Side-chain replacements in a minibinder against a Roseibium DUF6455 protein

The target is a DUF6455 domain-containing protein from Roseibium.

Target sequence: MHWVDKMNERANLMGRMLETIGAMERMPTGQCLGHDLRTAVSRCSQCETTEACKTWLDKNKAGATEPMAECPNSELFRRWLNPVF

Starting binder sequence: NELKKLLKEAQKLHEKIANGEELSEKLLEERLDVLVKMYELLPSPKIKEAVAFSEFAIDFHKRADKKRLAPIKKPIVSVQSDLKQEVKEVVKNN

A model of the two together, with the target as the first chain:
């Protein structure tokens, strides 16, 4: 698999995750969002659990209230969903 | 010098995106193609990060309402700034 195809796949998985957990509409406004989003994309691009991610997303097509626990961005995404902290 | 030419091409595409005149999937894909070529000439982690973000930006564009595209515009600007610095450092060291 060409390295670009792997990057495309991981971008798709991140997009699916954001939609599945309802985070697309819950990203914070402010000056840190840009940095946090770049960091999240970088983490996902280097993720070693992509097969588990695909399986989880397939199981949760109807939606979920929390990200997959093994996702490297799980803590960040939980903050976007629950902005108390 | 090919790397410098690719950087200039990426800068032109970035300016179209940053100005908001034409935030289109086609423009984002053209930029991605340039970034991929840059990585093949200089396999830098920062260029790979730029490719990764460019792939995400295209996917986000497909999923989001057009009025919700603001989240990807600012990071595109910061990515381009980092690319300029990375290429500049490599050229100076050669």

Every structure and binding outcome here is a computed prediction, and none comes from a measurement.

The first design makes the replacement F60L in the binder's third helix, where F60 rests against target M24 and M27. Predicted affinity is about the same, so the starting binder remains the incumbent. Leucine keeps the contact with M24 but loses M27. Meanwhile binder R68 reaches target M24 and binder P71 reaches target T29, which may make up for the smaller side chain.

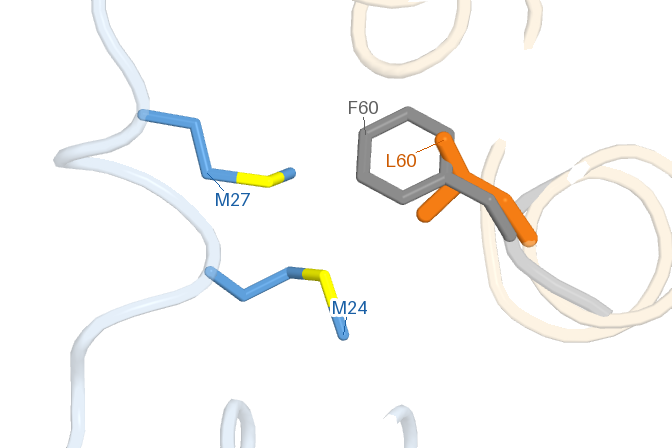
F60L beside target M24 and M27, with the old side chain in gray, the new one in orange and target residues in blue. Dashes in these pictures mark polar contacts in a single prediction; the text follows the consensus of the predictions, so the two can differ.

K48V changes a lysine in the third helix that lies against target W3 and M7. The modelled interaction gets much weaker, and lysine stays. The binder adopts a different pose, with its V48 against target G15, L18 and M24. A short, branched, nonpolar side chain may suit this helical position poorly, or may favor a competing hydrophobic patch.

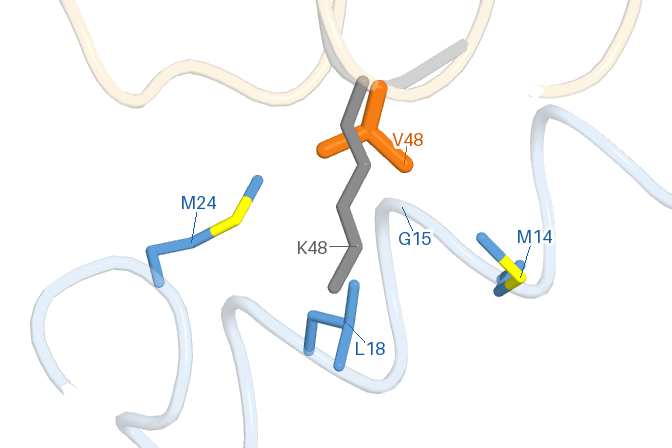
K48V, with the old binder laid onto the new pose, near target M14, G15, L18 and M24.

In the same helix, E55M replaces a glutamate that touches target M7 and N8 and hydrogen-bonds to N8. It is expected to make little difference and is not kept. Methionine gives up the hydrogen bond but still touches both residues and adds target V4, so extra nonpolar contact plausibly offsets the polar loss.

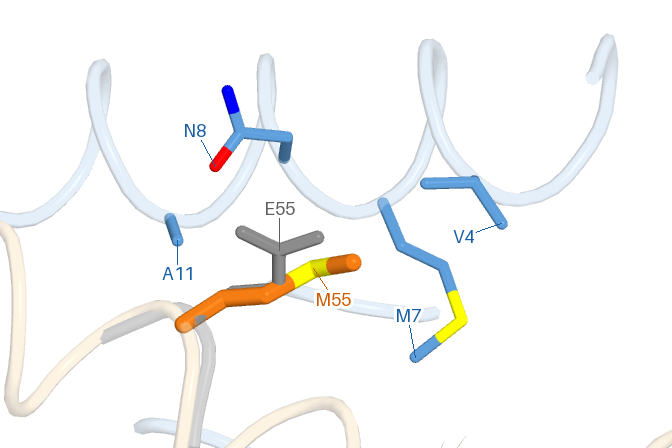
E55M with target V4, M7, N8 and A11.

F56R puts arginine in place of a third-helix phenylalanine that sits among target M14, L18, L37 and V41. Predicted affinity is far lower, and the incumbent stands. No reliable bound arrangement emerges, so there are no new contacts to inspect. The likely problem is the cost of burying a charge in a hydrophobic patch.

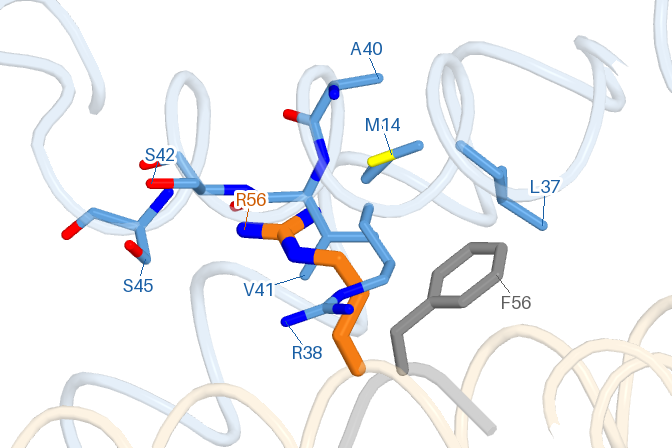
F56R laid onto the earlier design's pose, near target residues including M14, L37, R38 and V41.

Next comes R63Y, also in the third helix. Binder R63 lies along target G15, R16 and E19, hydrogen-bonds to the backbone of target N12 and forms a salt bridge with E19. The replacement is expected to hurt greatly and is dropped. The pose shifts, and tyrosine touches target E19 and M24 while hydrogen-bonding to E25. Binder K48 and P75 lose target W3 and R38, respectively. The arginine's polar links probably help hold the whole binder in register.

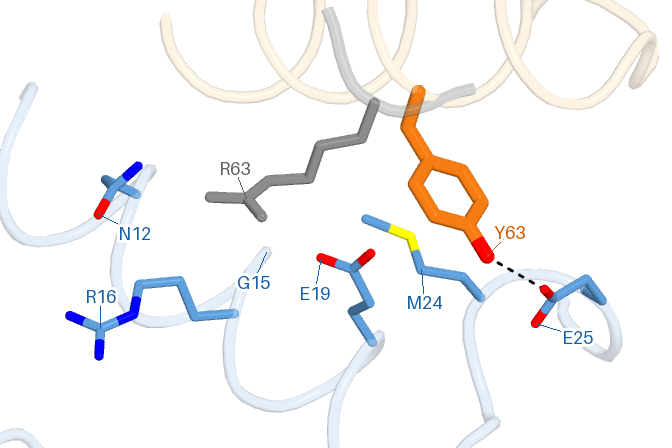
R63Y among target N12, G15, R16, E19, M24 and E25.

In the binder's fourth helix, V79Y replaces a valine that leans on target R38. The modelled interaction is essentially unchanged, so valine is retained. Tyrosine also leans on R38, while contacts elsewhere are traded: binder R63 and K67 gain target M24, for example, and binder F53 loses target R38. The position seems to have room for a ring without offering it a new partner.

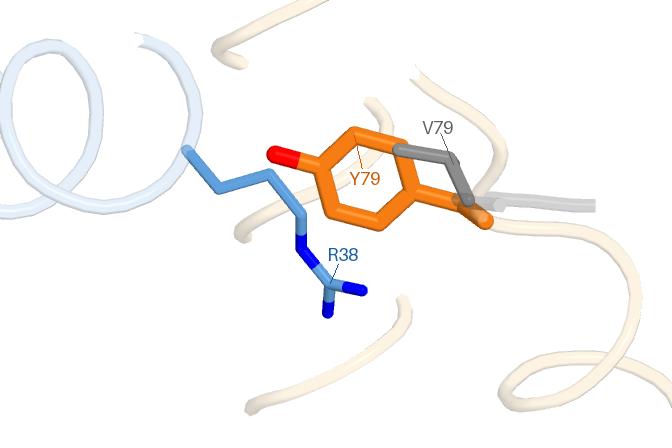
V79Y next to target R38.

P71L replaces a fourth-helix proline that touches target M27 and L33. Predicted affinity is higher, and this design becomes the incumbent. Leucine touches only L33 here, so added contacts do not explain the gain. It may fit that nonpolar surface better, or it may steady the helix by supplying the backbone amide hydrogen that proline lacks.

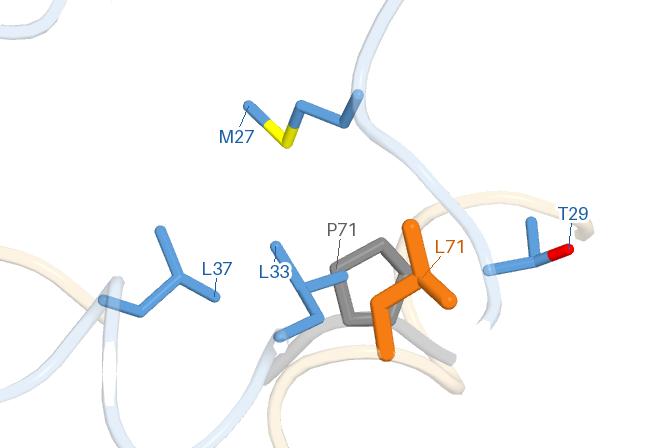
P71L with target M27, T29, L33 and L37.

With P71L carried forward, K48F puts an aromatic ring in place of the binder lysine beside target W3 and M7. The modelled interaction gets far weaker, and the replacement is discarded. The prediction settles on no dependable pose. Taken with K48V, this suggests that the position takes hydrophobic side chains poorly, even though its target neighbors are nonpolar.

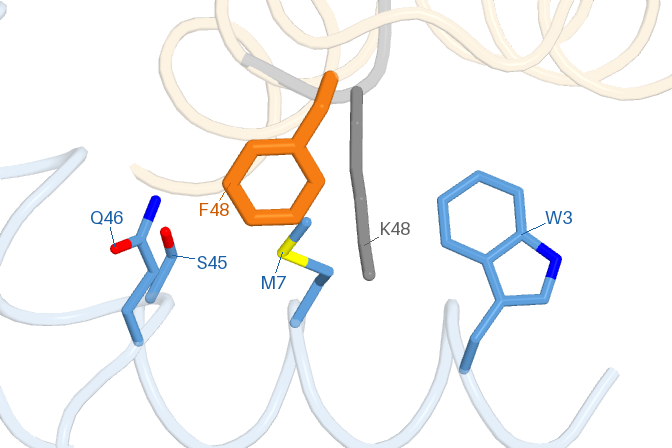
K48F laid onto the earlier design's pose, near target W3, M7, S45 and Q46.

K48E reverses the charge of that same lysine next to target W3 and M7. Predicted affinity holds roughly steady, and the incumbent is unchanged. Glutamate keeps M7 and lets go of W3, so neither the positive charge nor that W3 contact appears essential. Lysine and glutamate share a flexible stem with a charged tip, which may let them brush M7 while staying hydrated, a combination that valine and phenylalanine cannot offer.

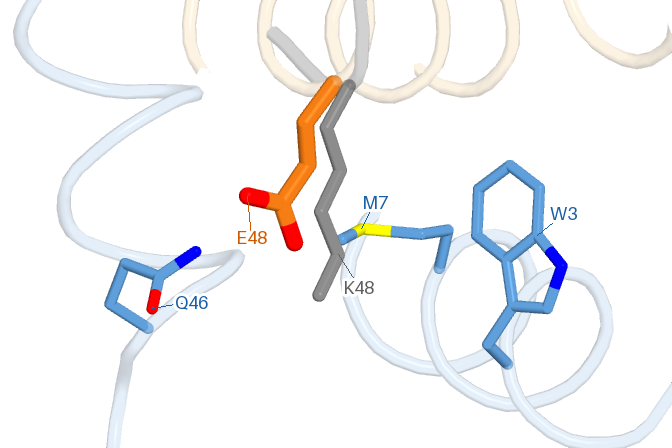
K48E beside target W3, M7 and Q46.

L71S exchanges the binder's recently acquired leucine, which rests on target L33, for a small polar residue. This is expected to hurt, so leucine stays. Serine still touches L33, but amid other rearrangements binder F56 loses target L18, and binder R63 loses its links to target N12 and R16. Simply removing proline is apparently not enough, and leucine's nonpolar bulk or its preference for helices probably matters.

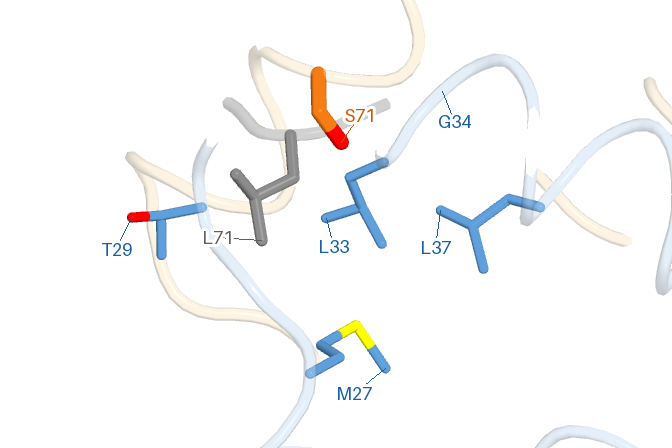
L71S with target M27, T29, L33, G34 and L37.

R63L returns to the binder arginine that spans target N12, G15, R16 and E19. Predicted affinity is lower, and the design is set aside. Leucine reaches only G15. Binder D59 now hydrogen-bonds to the backbone of target N12, but the salt bridge to E19 is gone. As with tyrosine, an uncharged side chain seems unable to do the arginine's work.

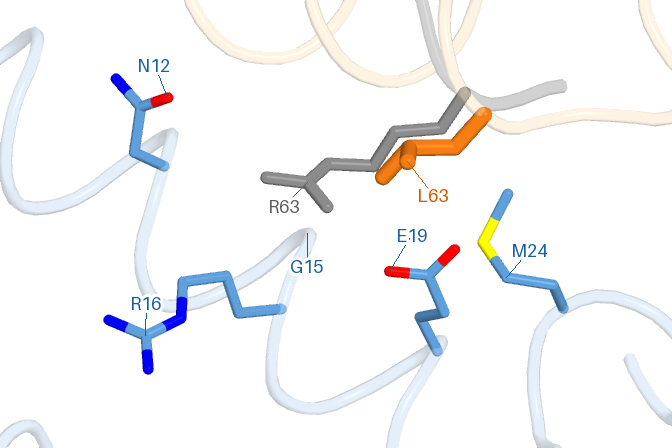
R63L near target N12, G15, R16, E19 and M24.

In the binder's second helix, V36I adds a carbon to a valine that contacts target W3 and V4. The modelled interaction stays about as strong, and the replacement is not adopted. Isoleucine meets the same residues, suggesting that valine already covers what this position can usefully reach.

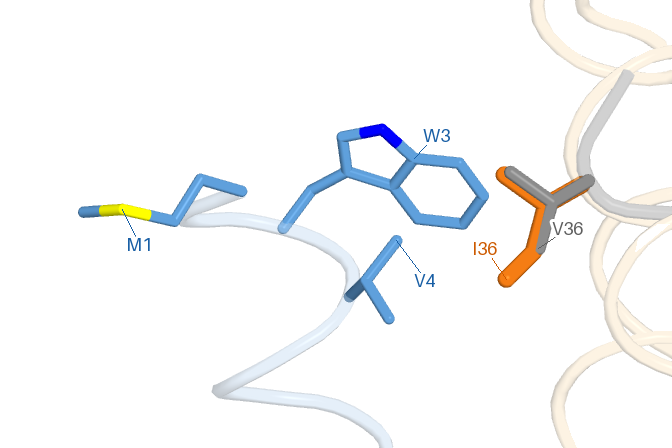
V36I beside target M1, W3 and V4.

R68A trims a fourth-helix arginine that, in the incumbent, lies against target M24 and E25 and hydrogen-bonds to the M24 backbone. It is expected neither to help nor to hurt appreciably, and arginine remains. Alanine only grazes M24. Since so much side chain can go at little cost, these contacts probably contribute less than their appearance suggests.

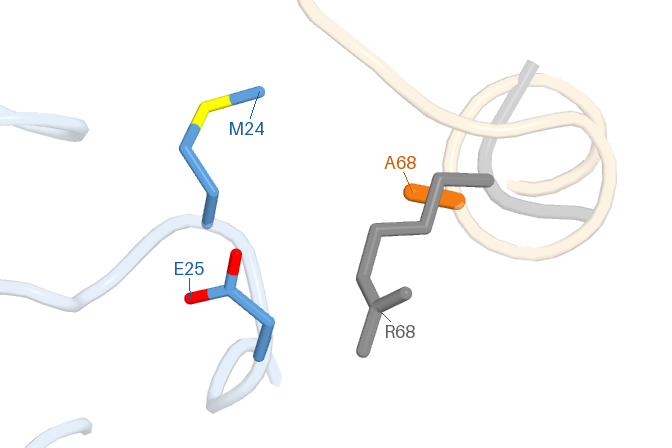
R68A with target M24 and E25.

R63K puts lysine in place of the binder arginine that pairs with target E19, bonds to the N12 backbone and touches G15 and R16. The modelled interaction gets weaker, so arginine is kept. Lysine preserves the salt bridge and hydrogen-bonds to the G15 backbone, but it loses N12 and R16. Charge alone seems insufficient. Arginine's broad, flat tip can donate hydrogen bonds in several directions, which may explain its advantage over lysine, leucine and tyrosine alike.

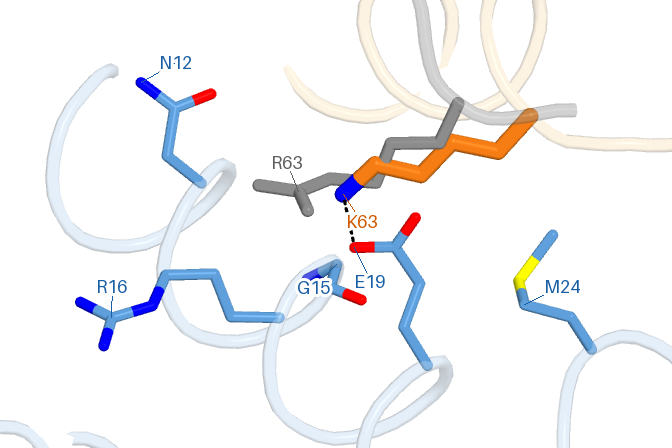
R63K among target N12, G15, R16, E19 and M24.

D82E lengthens an acidic side chain in the fourth helix that forms a salt bridge with target R38. The replacement is expected to help, and it joins P71L in the incumbent. Glutamate makes the same salt bridge, so the contacts alone do not show why. Its extra methylene may let the charges meet with less strain.

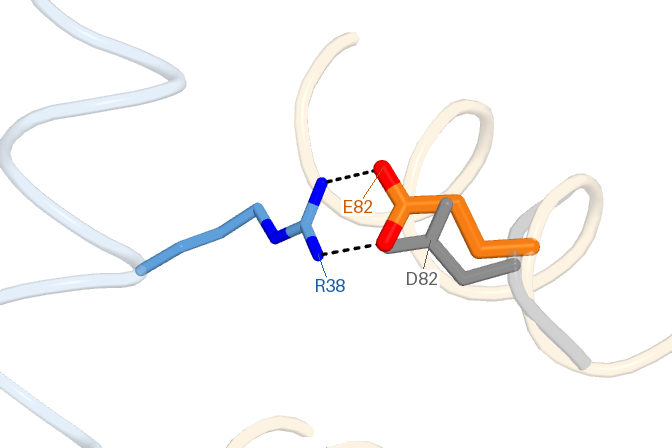
D82E next to target R38.

One helical turn away, S78N replaces a binder serine that hydrogen-bonds to target R38. Predicted affinity is lower, and serine stays. Asparagine loses the bond and scarcely meets R38. Distant contacts change too, with binder R63 losing target N12 and R16 while gaining M24. The larger amide may be unable to sit where the small hydroxyl does, nudging the rest of the interface.

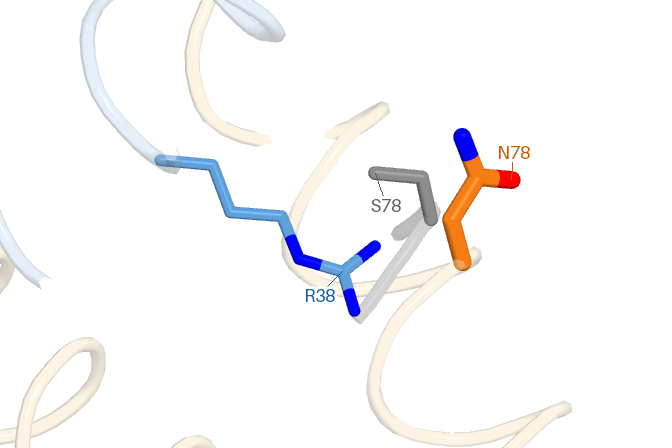
S78N beside target R38.

R31K changes an arginine in the binder's second helix that has no consistent contact with the target. The modelled interaction gets stronger, and the incumbent now carries R31K+P71L+D82E. Lysine makes no lasting contact either, and binder R68 loses a hydrogen bond to the backbone of target E25. The contacts do not explain this gain, although an indirect effect through the binder's own fold is possible.

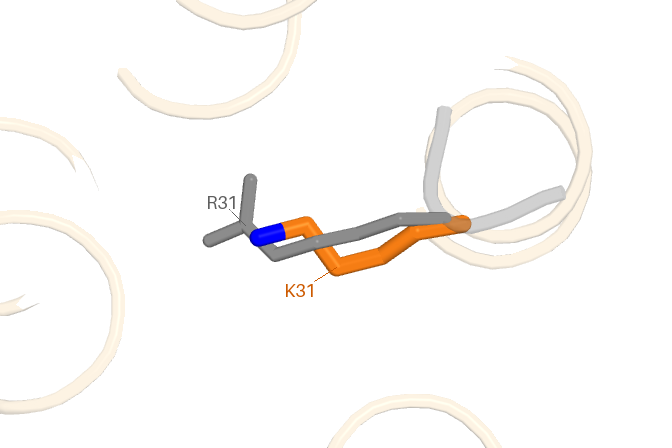
R31K, with no target residue close enough to be drawn.

F60M substitutes a flexible methionine for the binder ring that rests on target M24 and M27. Predicted affinity is much lower, and phenylalanine is retained. Methionine keeps only M24, and binder R63 loses target R16, although binder F56 and R68 gain target L18 and M27, respectively. Leucine also lost M27 at little cost, so that loss alone is no explanation. Methionine's flexibility may be to blame, but the two replacements were made in different incumbents, which limits the comparison.

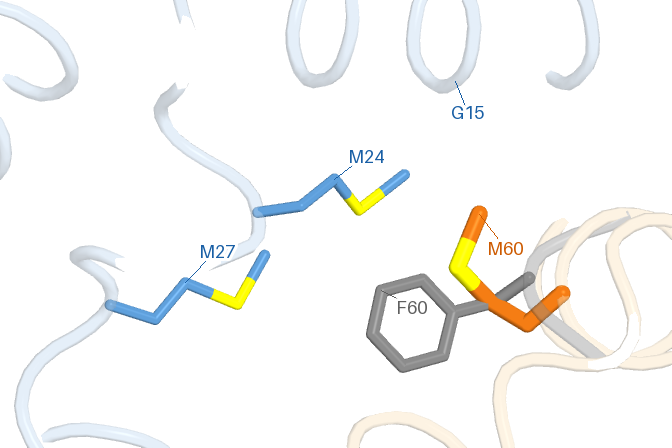
F60M with target G15, M24 and M27.

The best design overall is R31K+P71L+D82E. Its predicted affinity is far higher than that of the starting binder, and its interface is modelled with confidence.

Final binder sequence: NELKKLLKEAQKLHEKIANGEELSEKLLEEKLDVLVKMYELLPSPKIKEAVAFSEFAIDFHKRADKKRLALIKKPIVSVQSELKQEVKEVVKNN

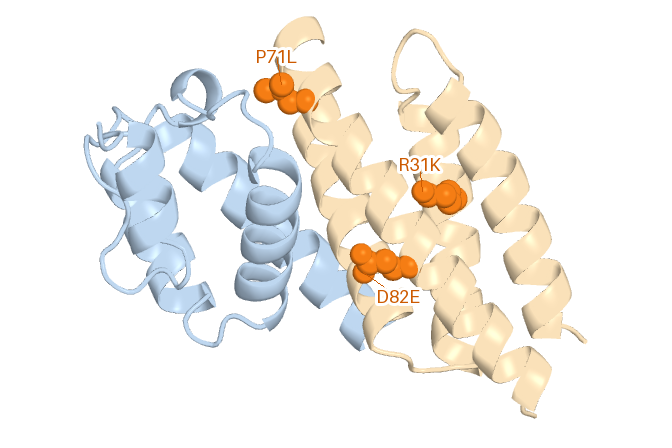
The whole final complex, with the target in pale blue, the binder in pale orange and the side chains changed by R31K+P71L+D82E as orange spheres.

Against this target, the predictions favor a binder with a nonpolar center flanked by well-placed polar groups. Binder F56 covers target M14, L37 and V41, with binder F53 alongside, and binder F60 covers target M24 and M27. Phenylalanine suits positions 56 and 60, and leucine is tolerated at 60 in the starting binder. At binder position 71, which finally rests on target T29 and L33, leucine is preferred to proline or serine.

Among the polar positions, the predictions favor arginine at binder 63 to link target E19 with the N12 backbone. Target R38 is best met by a small hydroxyl at binder 78 and glutamate at binder 82, accompanied by a salt bridge from the untested binder E49. Binder 48 suits a flexible charged residue of either sign, and lysine is favored at binder 31 for reasons that remain unclear. Binder positions 36, 55, 68 and 79 accept the replacements tried without benefit. The changes to avoid are valine or phenylalanine at 48, a buried arginine at 56, methionine at 60, asparagine at 78, serine at 71 and giving up arginine at 63, even for another positive charge.